Q: The target is an acid protease from Flavobacteriales, with this sequence: MSLSIYEQDPFIIKCSILKTKHLTCKISINGVEGLFLVDSGASNSCIEIESEKKFKLDKYKKSYSASGAAKEKFDVLKSKKVEISHEKIVVEKLNFLLIDMKPINTAINESESIIVDGILGADFLVKKKVVLDYKKLTMTF

The starting antibody Fv is: VH: EVQLVESGGGLVQPGGSLRLSCAASGFTIFNFGIHWVRQAPGKGLEWVASIYELQGMKYYADSVKGRFTISADTSKNTAYLQMNSLRAEDTAVYYCAREDLLSFAYWGQGTLVTVSS VL: DIQMTQSPSSLSASVGDRVTITCRASQRVDDDDLLAWYQQKPGKAPKLLIYSDDTLHSGVPSRFSGSRSGTDFTLTISSLQPEDFATYYCQQYDVVPQFTFGQGTKVEIK

The two are predicted to dock like this:
Amino acid sequence: MSLSIYEQDPFIIKCSILKTKHLTCKISINGVEGLFLVDSGASNSCIEIESEKKFKLDKYKKSYSASGAAKEKFDVLKSKKVEISHEKIVVEKLNFLLIDMKPINTAINESESIIVDGILGADFLVKKKVVLDYKKLTMTF
Amino acid sequence: EVQLVESGGGLVQPGGSLRLSCAASGFTIFNFGIHWVRQAPGKGLEWVASIYELQGMKYYADSVKGRFTISADTSKNTAYLQMNSLRAEDTAVYYCAREDLLSFAYWGQGTLVTVSS
Amino acid sequence: DIQMTQSPSSLSASVGDRVTITCRASQRVDDDDLLAWYQQKPGKAPKLLIYSDDTLHSGVPSRFSGSRSGTDFTLTISSLQPEDFATYYCQQYDVVPQFTFGQGTKVEIK
């Protein structure tokens, strides 16, 4: 049997950069490809709540109270563990918050038709010890 | 150099209100989670509230929901904690902290809030 | 909700002693929970020592280390120094932003 996966070559994912200078990458959630904002300043990874069926998400029944940017209150749901993969290789399993991504998509995409499906946040970046390279536009782990 | 400076603490009567400020320098608060953590005299640390401006999300501890409001003014690079309906148990030093990698690497000096008749 | 219980609540030790502080989570959530340790001296803000269970924060002396076994998290000071007199807190992150602190462990140097 092979050595621990921690001793293999680093995994490299190519990213794109938005005009707002945010990185994006394509990853698959339960085998379904999506576009994700990579954000080390976000604690939680998130997925658009209206994409629950698209990504085949299961969720916990417990909800969490949150306030949106317009001061409206809403409940935040947490997904059960989902598989994150790239090029059909599972790289991690993670829980996602289910949120309304429309305000974020409006804020980051004023001149393009690009829609991100979610955020890969600090929870993923810390867990996988990700290195973000803004010159090469890569995410390595 | 990353710095956080709290201000606005003081003595207030029960039922009163107070607004705390957390002035940030060396980074842009839009890009980071900003948190309030409090410590009652002689007691441990208690997380109070968080704001994530990029995501447009705010979170509150159960003990303060409905009474406290966290906010930010990106143009002033400052976060705020509006505290209403204050109670004696809200007496504490209030710290502002910046989250890095799911932990609080940067803290302000704290500002004391005393709720007393 | 997850509660974090530290033990002991306080301890006294001599310079040079090996000191161990334990933090126990009331439950384990998906093996993804991560723990941080903080040092706080009287009148000062907490200082981050360890994050992500066992990673030393920049500038923290190597005598500090963290480890995990199941729901038990341990902070070890391999050789206690006079400047290590402080209260130590563990802090757990949950997926929904909830940051839960242990009640603290006061370390007194004799």

A: All structures and binding effects described here are computed, and only experiments could confirm them.

Q: Numbering each chain sequentially, with H: for heavy, L: for light and no prefix for the target, what does H:G33Y + H:L101I do?

A: It is predicted to bind worse, so the start remains the working design. H:G33 in CDR-H1 grazes G41, and H:L101 in CDR-H3 rests on V126. Tyrosine may be too bulky beside G41, but the candidate has no reliable pose to show this.

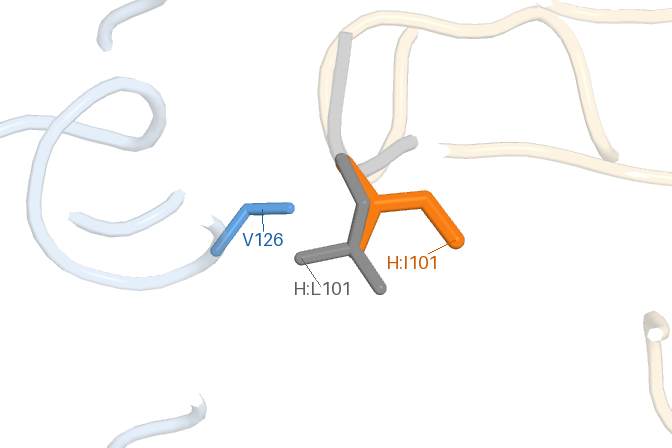
H:L101I beside V126, with the old side chain gray, the new one orange and target residues blue. Only one of the repeated predictions is pictured each time, with dashes for its possible hydrogen bonds; a bond that most other predictions lack is treated as absent in the text.

Q: What about H:Y52F + H:Q55R in CDR-H2?

A: This comes out behind in the prediction. H:Y52 hydrogen-bonds to S43, and H:Q55 lies against I119. Losing the hydroxyl or bringing a charge to a hydrophobic patch could each hurt, though the new contacts are uncertain.

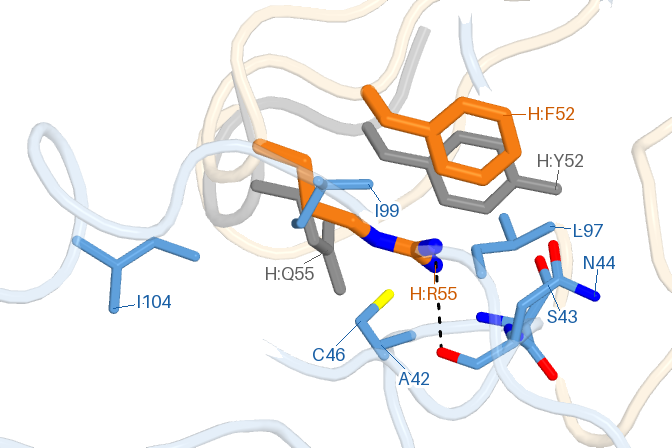
H:Y52F + H:Q55R near target S43, N44, I99 and I104.

Q: And H:L54S alone, in the same loop?

A: It is predicted to be deleterious. The leucine only brushes H22, L37, D39 and I104, yet with serine the antibody cannot be placed confidently. That suggests even loose hydrophobic cover matters here.

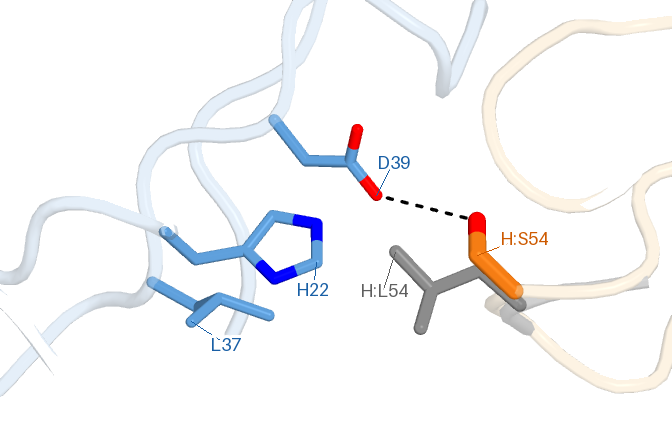
H:L54S beside target H22, L37 and D39.

Q: How does H:G33D + H:Y52L fare?

A: It is far inferior by the score. Leucine cannot make the tyrosine's hydrogen bond to S43, and aspartate may bury a charge near G41. Without a dependable structure, both explanations are inferences.

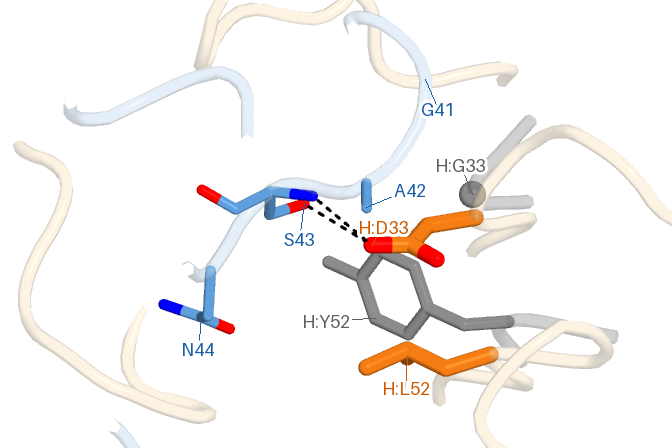
H:G33D + H:Y52L along target G41, A42, S43 and N44.

Q: What happens with H:N31S + H:L54Q + L:Y93H?

A: The candidate is expected to be a weaker binder. H:N31 in CDR-H1 only skims G41, whereas L:Y93 in CDR-L3 presses on S43 and hydrogen-bonds to N44. Replacing that tyrosine or making H:L54 polar could be responsible, but the new arrangement is unresolved.

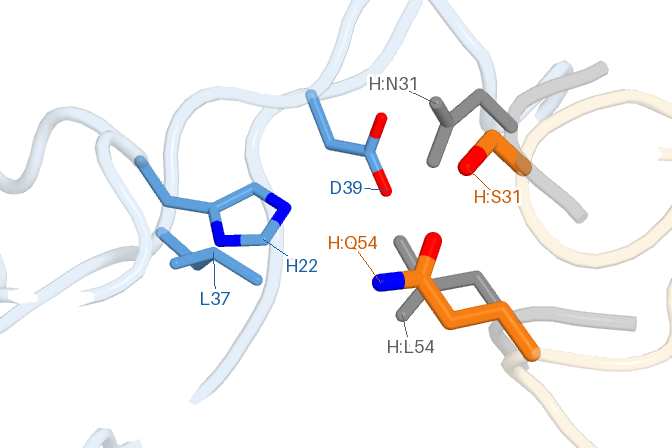
H:N31S + H:L54Q near target H22, L37 and D39.

Q: What does H:G56K do in CDR-H2?

A: It is predicted to be neutral and is not kept. Glycine makes a backbone hydrogen bond with A69, while lysine lightly touches S67, G68, A69 and P103. There seems to be room for a side chain, though this one brings no net gain.

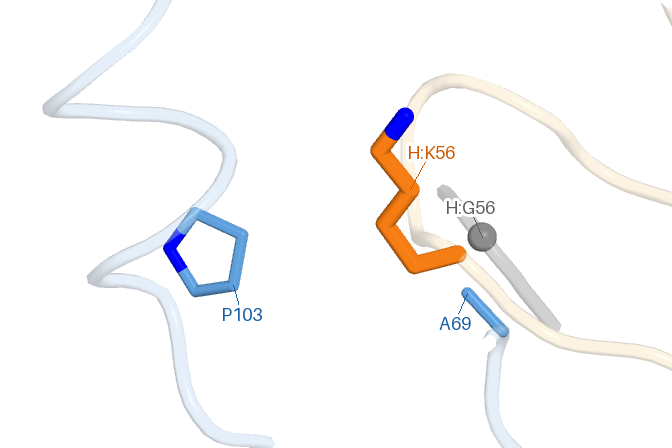
H:G56K with target A69 and P103.

Q: And L:V95F in CDR-L3?

A: It is predicted to bind far better and becomes the working design. Valine contacts K78 and makes a backbone hydrogen bond to N44. Phenylalanine instead nestles against N44, K78, N95 and L97, so the broad ring probably fills space that valine cannot reach. The gain comes despite H:Q55 loosening from I119.

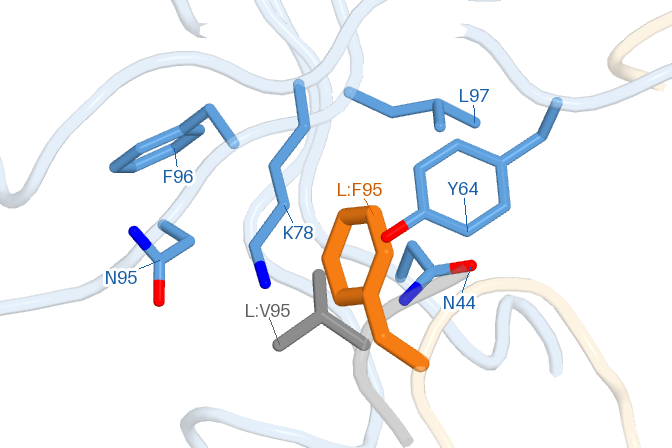
L:V95F among target N44, K78, N95 and L97.

Q: From there, what is the effect of H:L102G in CDR-H3?

A: Binding is predicted to be worse. Leucine sits against S43, A122 and D123, while glycine scarcely reaches A122, probably leaving a gap. CDR-H2 contacts shift too, with H:Q55 gaining I104 and I119 but H:M57 losing V76 and I99.

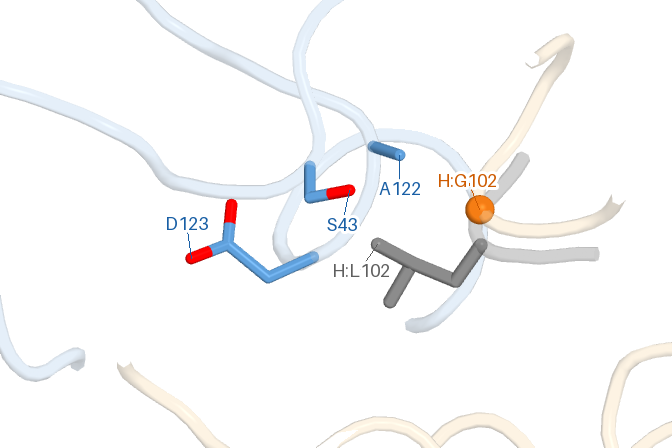
H:L102G beside target S43, A122 and D123.

Q: How about H:Y52T + H:Q55N?

A: The pair is inferior by the score. Threonine gives up the tyrosine's hydrogen bond and packing at S43 and only grazes G41. Asparagine, like glutamine, stays loosely near I104 and I119. H:L54 settles closer to H22, L37 and D39, apparently without making up the difference.

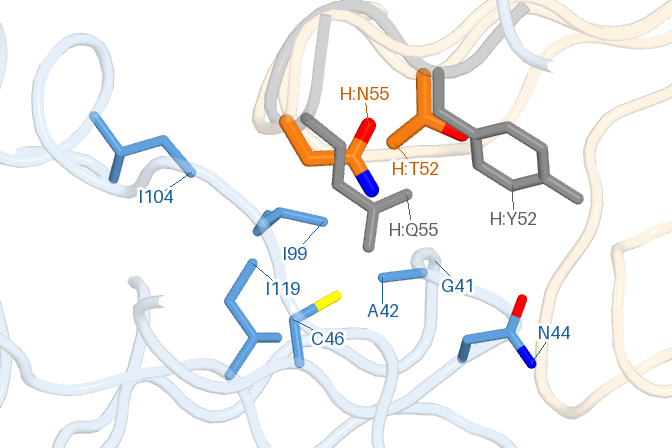
H:Y52T + H:Q55N near target G41, I99, I104 and I119.

Q: What of H:L54Q + L:S52N + L:T55Y, which involves CDR-L2?

A: It comes out behind in the prediction. The new light-chain residues turn faint contacts into packing, L:N52 on V126 and L:Y55 on K129. However, L:D54 loses its salt bridge to K129, and H:Q54 fits I104 less closely than leucine does. Either loss could outweigh the additions.

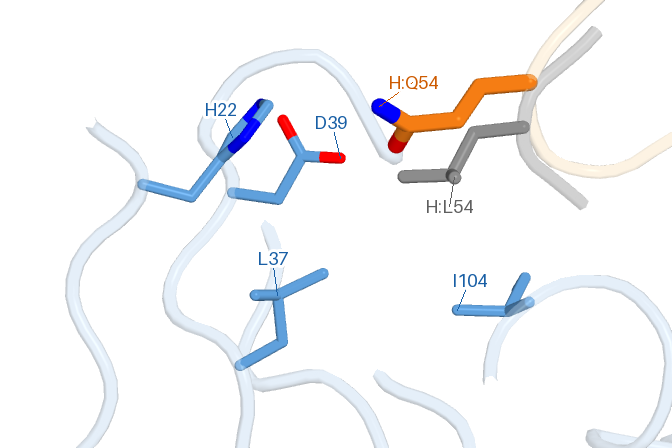
H:L54Q with target H22, L37, D39 and I104.

Q: And H:L54M + H:G56S + H:L101D?

A: Together they are predicted to be deleterious. Methionine loosens the contact with I104, and serine, like glycine here, only skims S67 to A69. Aspartate still meets V126, but a carboxylate is probably a poor partner for valine. L:D32 gains salt bridges to K81 and K127, while L:D54 loses its bridge to K129.

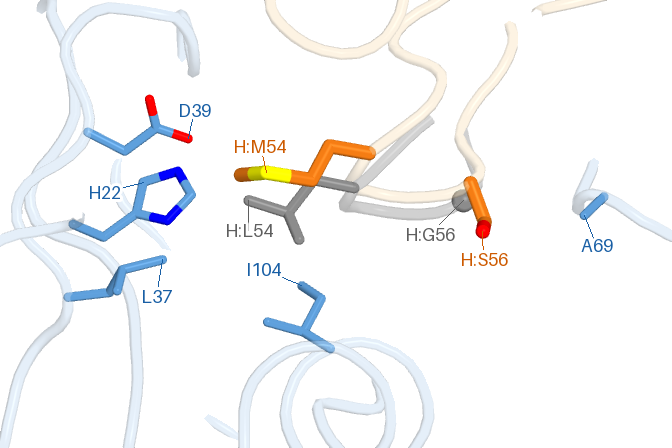
H:L54M + H:G56S near target H22, L37, A69 and I104.

Q: Where does H:F32W + H:Y52T + H:L101T land?

A: It is expected to be a weaker binder. Tryptophan in CDR-H1 stays peripheral near G41, as phenylalanine does, and H:T101 keeps the V126 contact. H:T52 again loses the hold on S43, a plausible cause, although no candidate changes that position alone.

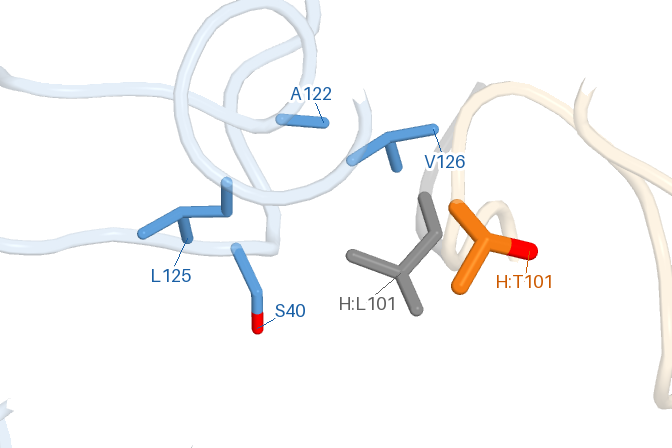
H:L101T near target S40, A122, L125 and V126.

Q: What about H:L54I + L:F95R?

A: This is predicted to bind far worse, and no trustworthy pose emerges. It reshapes the side chain on I104 and replaces the ring lying against N44, K78, N95 and L97. Arginine might both fit poorly and repel K78, but its share cannot be separated from isoleucine's.

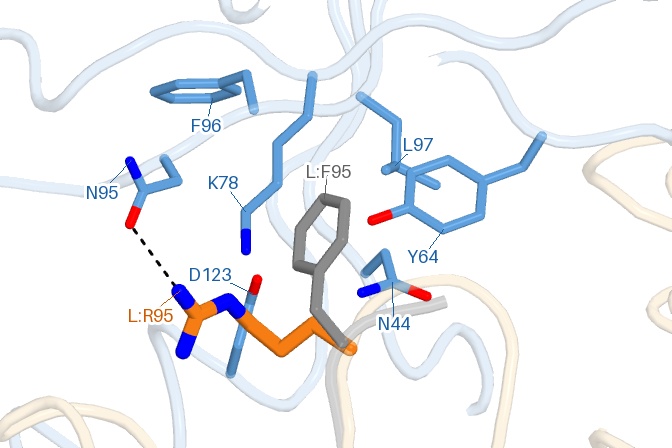
L:F95R among target N44, K78, N95 and L97.

Q: How does H:N31D do by itself?

A: It comes out level in the prediction, so the working design stands. Asparagine brushes H22, D39 and G41, whereas aspartate packs against H22 and hydrogen-bonds to it. CDR-H3 also gains hydrogen bonds to S40. The contacts do not explain why no benefit follows.

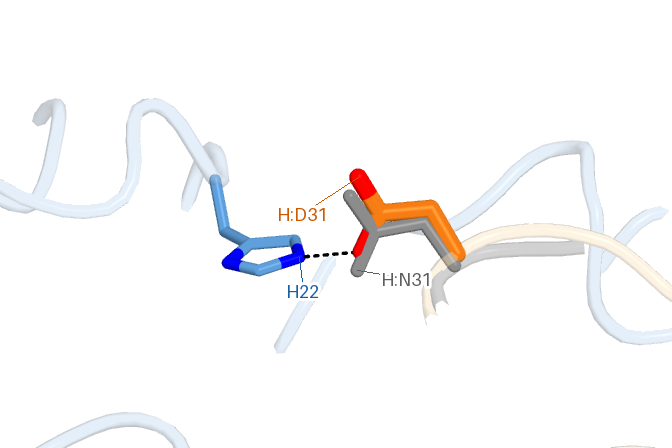
H:N31D beside target H22.

Q: And H:G33T + H:L54F?

A: The pair is superior by the score and joins L:V95F in the working design. Where glycine merely approaches G41, threonine hydrogen-bonds to its backbone. Phenylalanine spreads over H22, L37 and D39, whereas leucine leans on I104. Meanwhile H:Y52 moves its hydrogen bond from S43 to D39. A small polar anchor and a broader hydrophobic face may both help, but neither is tested alone.

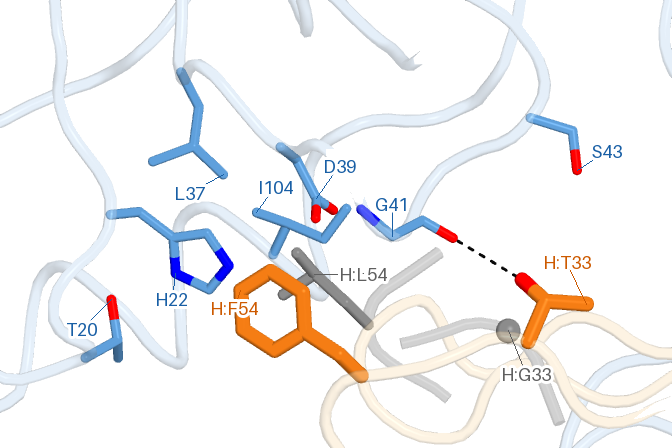
H:G33T + H:L54F with target H22, L37, D39 and G41.

Q: What does H:Q55L + H:G56A + H:K58A do to CDR-H2?

A: It is predicted to be beneficial, and all three swaps carry forward. Leucine keeps glutamine's contacts with I104 and I119, probably suiting those nonpolar partners better. H:A56 retains the backbone hydrogen bond with A69 and adds packing there. H:A58 sheds lysine's packing on S67 but preserves the backbone bond, and H:M57 gains contact with I99. The credit belongs to the set.

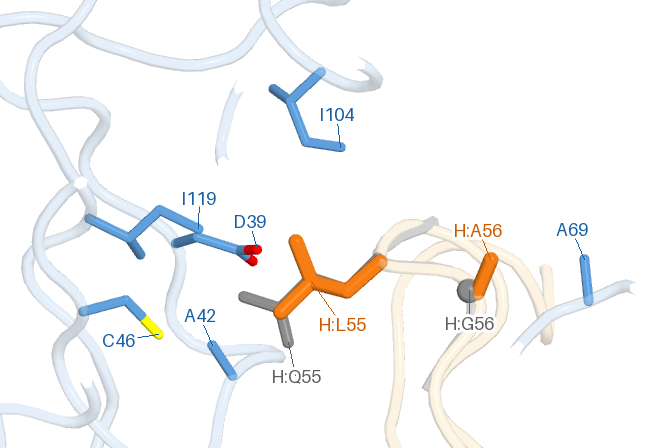
H:Q55L + H:G56A near target A69, I104 and I119.

Q: How about H:N31T + H:T33H + L:V96N?

A: It comes out far behind in the prediction, with no settled binding geometry. H:N31 has only glancing contacts, but H:T33 bonds to the G41 backbone and L:V96 in CDR-L3 rests on Y64. Histidine may crowd G41, and asparagine may suit the Y64 ring less well than valine.

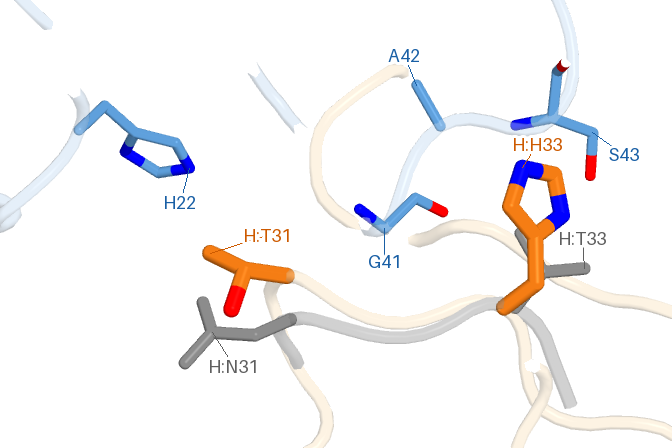
H:N31T + H:T33H near target H22, G41, A42 and S43.

Q: Which design is best overall?

A: The one carrying H:G33T + H:L54F + H:Q55L + H:G56A + H:K58A + L:V95F, which is predicted to bind far better than the start and has a confidently modelled interface. Its sequence is: VH: EVQLVESGGGLVQPGGSLRLSCAASGFTIFNFTIHWVRQAPGKGLEWVASIYEFLAMAYYADSVKGRFTISADTSKNTAYLQMNSLRAEDTAVYYCAREDLLSFAYWGQGTLVTVSS VL: DIQMTQSPSSLSASVGDRVTITCRASQRVDDDDLLAWYQQKPGKAPKLLIYSDDTLHSGVPSRFSGSRSGTDFTLTISSLQPEDFATYYCQQYDFVPQFTFGQGTKVEIK

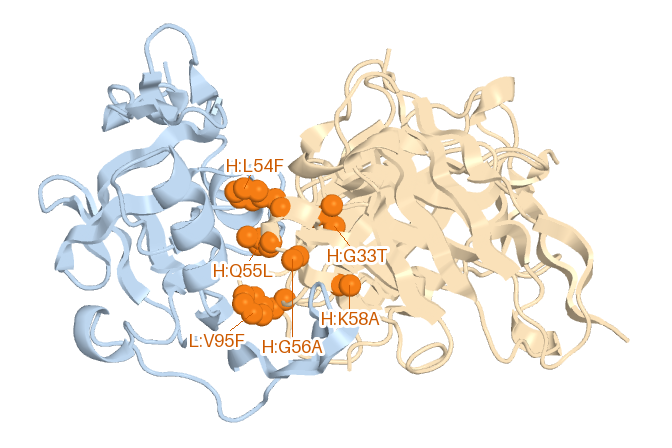
The whole final complex, with the target pale blue, the binder pale orange and side chains that differ from the start as orange spheres.

Q: So what does this target want from a binder?

A: The predictions favor an aromatic ring at L:95 against N44, K78 and N95 to L97, the clearest single gain. In CDR-H2 they favor a hydrophobic run, with H:F54 on H22, L37 and I104, H:L55 on I104 and I119, and H:M57 on F74 and I99. Alanine suffices at H:56 and H:58, where the backbone bonds to A69 and S67.

Along D39 to N44, the preferred design offers hydrogen bonds from H:T33, H:Y52, H:E99 and L:Y93, while H:L101 covers V126 and H:L102 covers S43, A122 and D123.

The predictions argue against serine at H:54 and glycine at H:102. Less certainly, since these swaps come in combinations, they also disfavor bulky or charged residues at H:33, replacing H:Y52, polar residues at H:101 and arginine at L:95.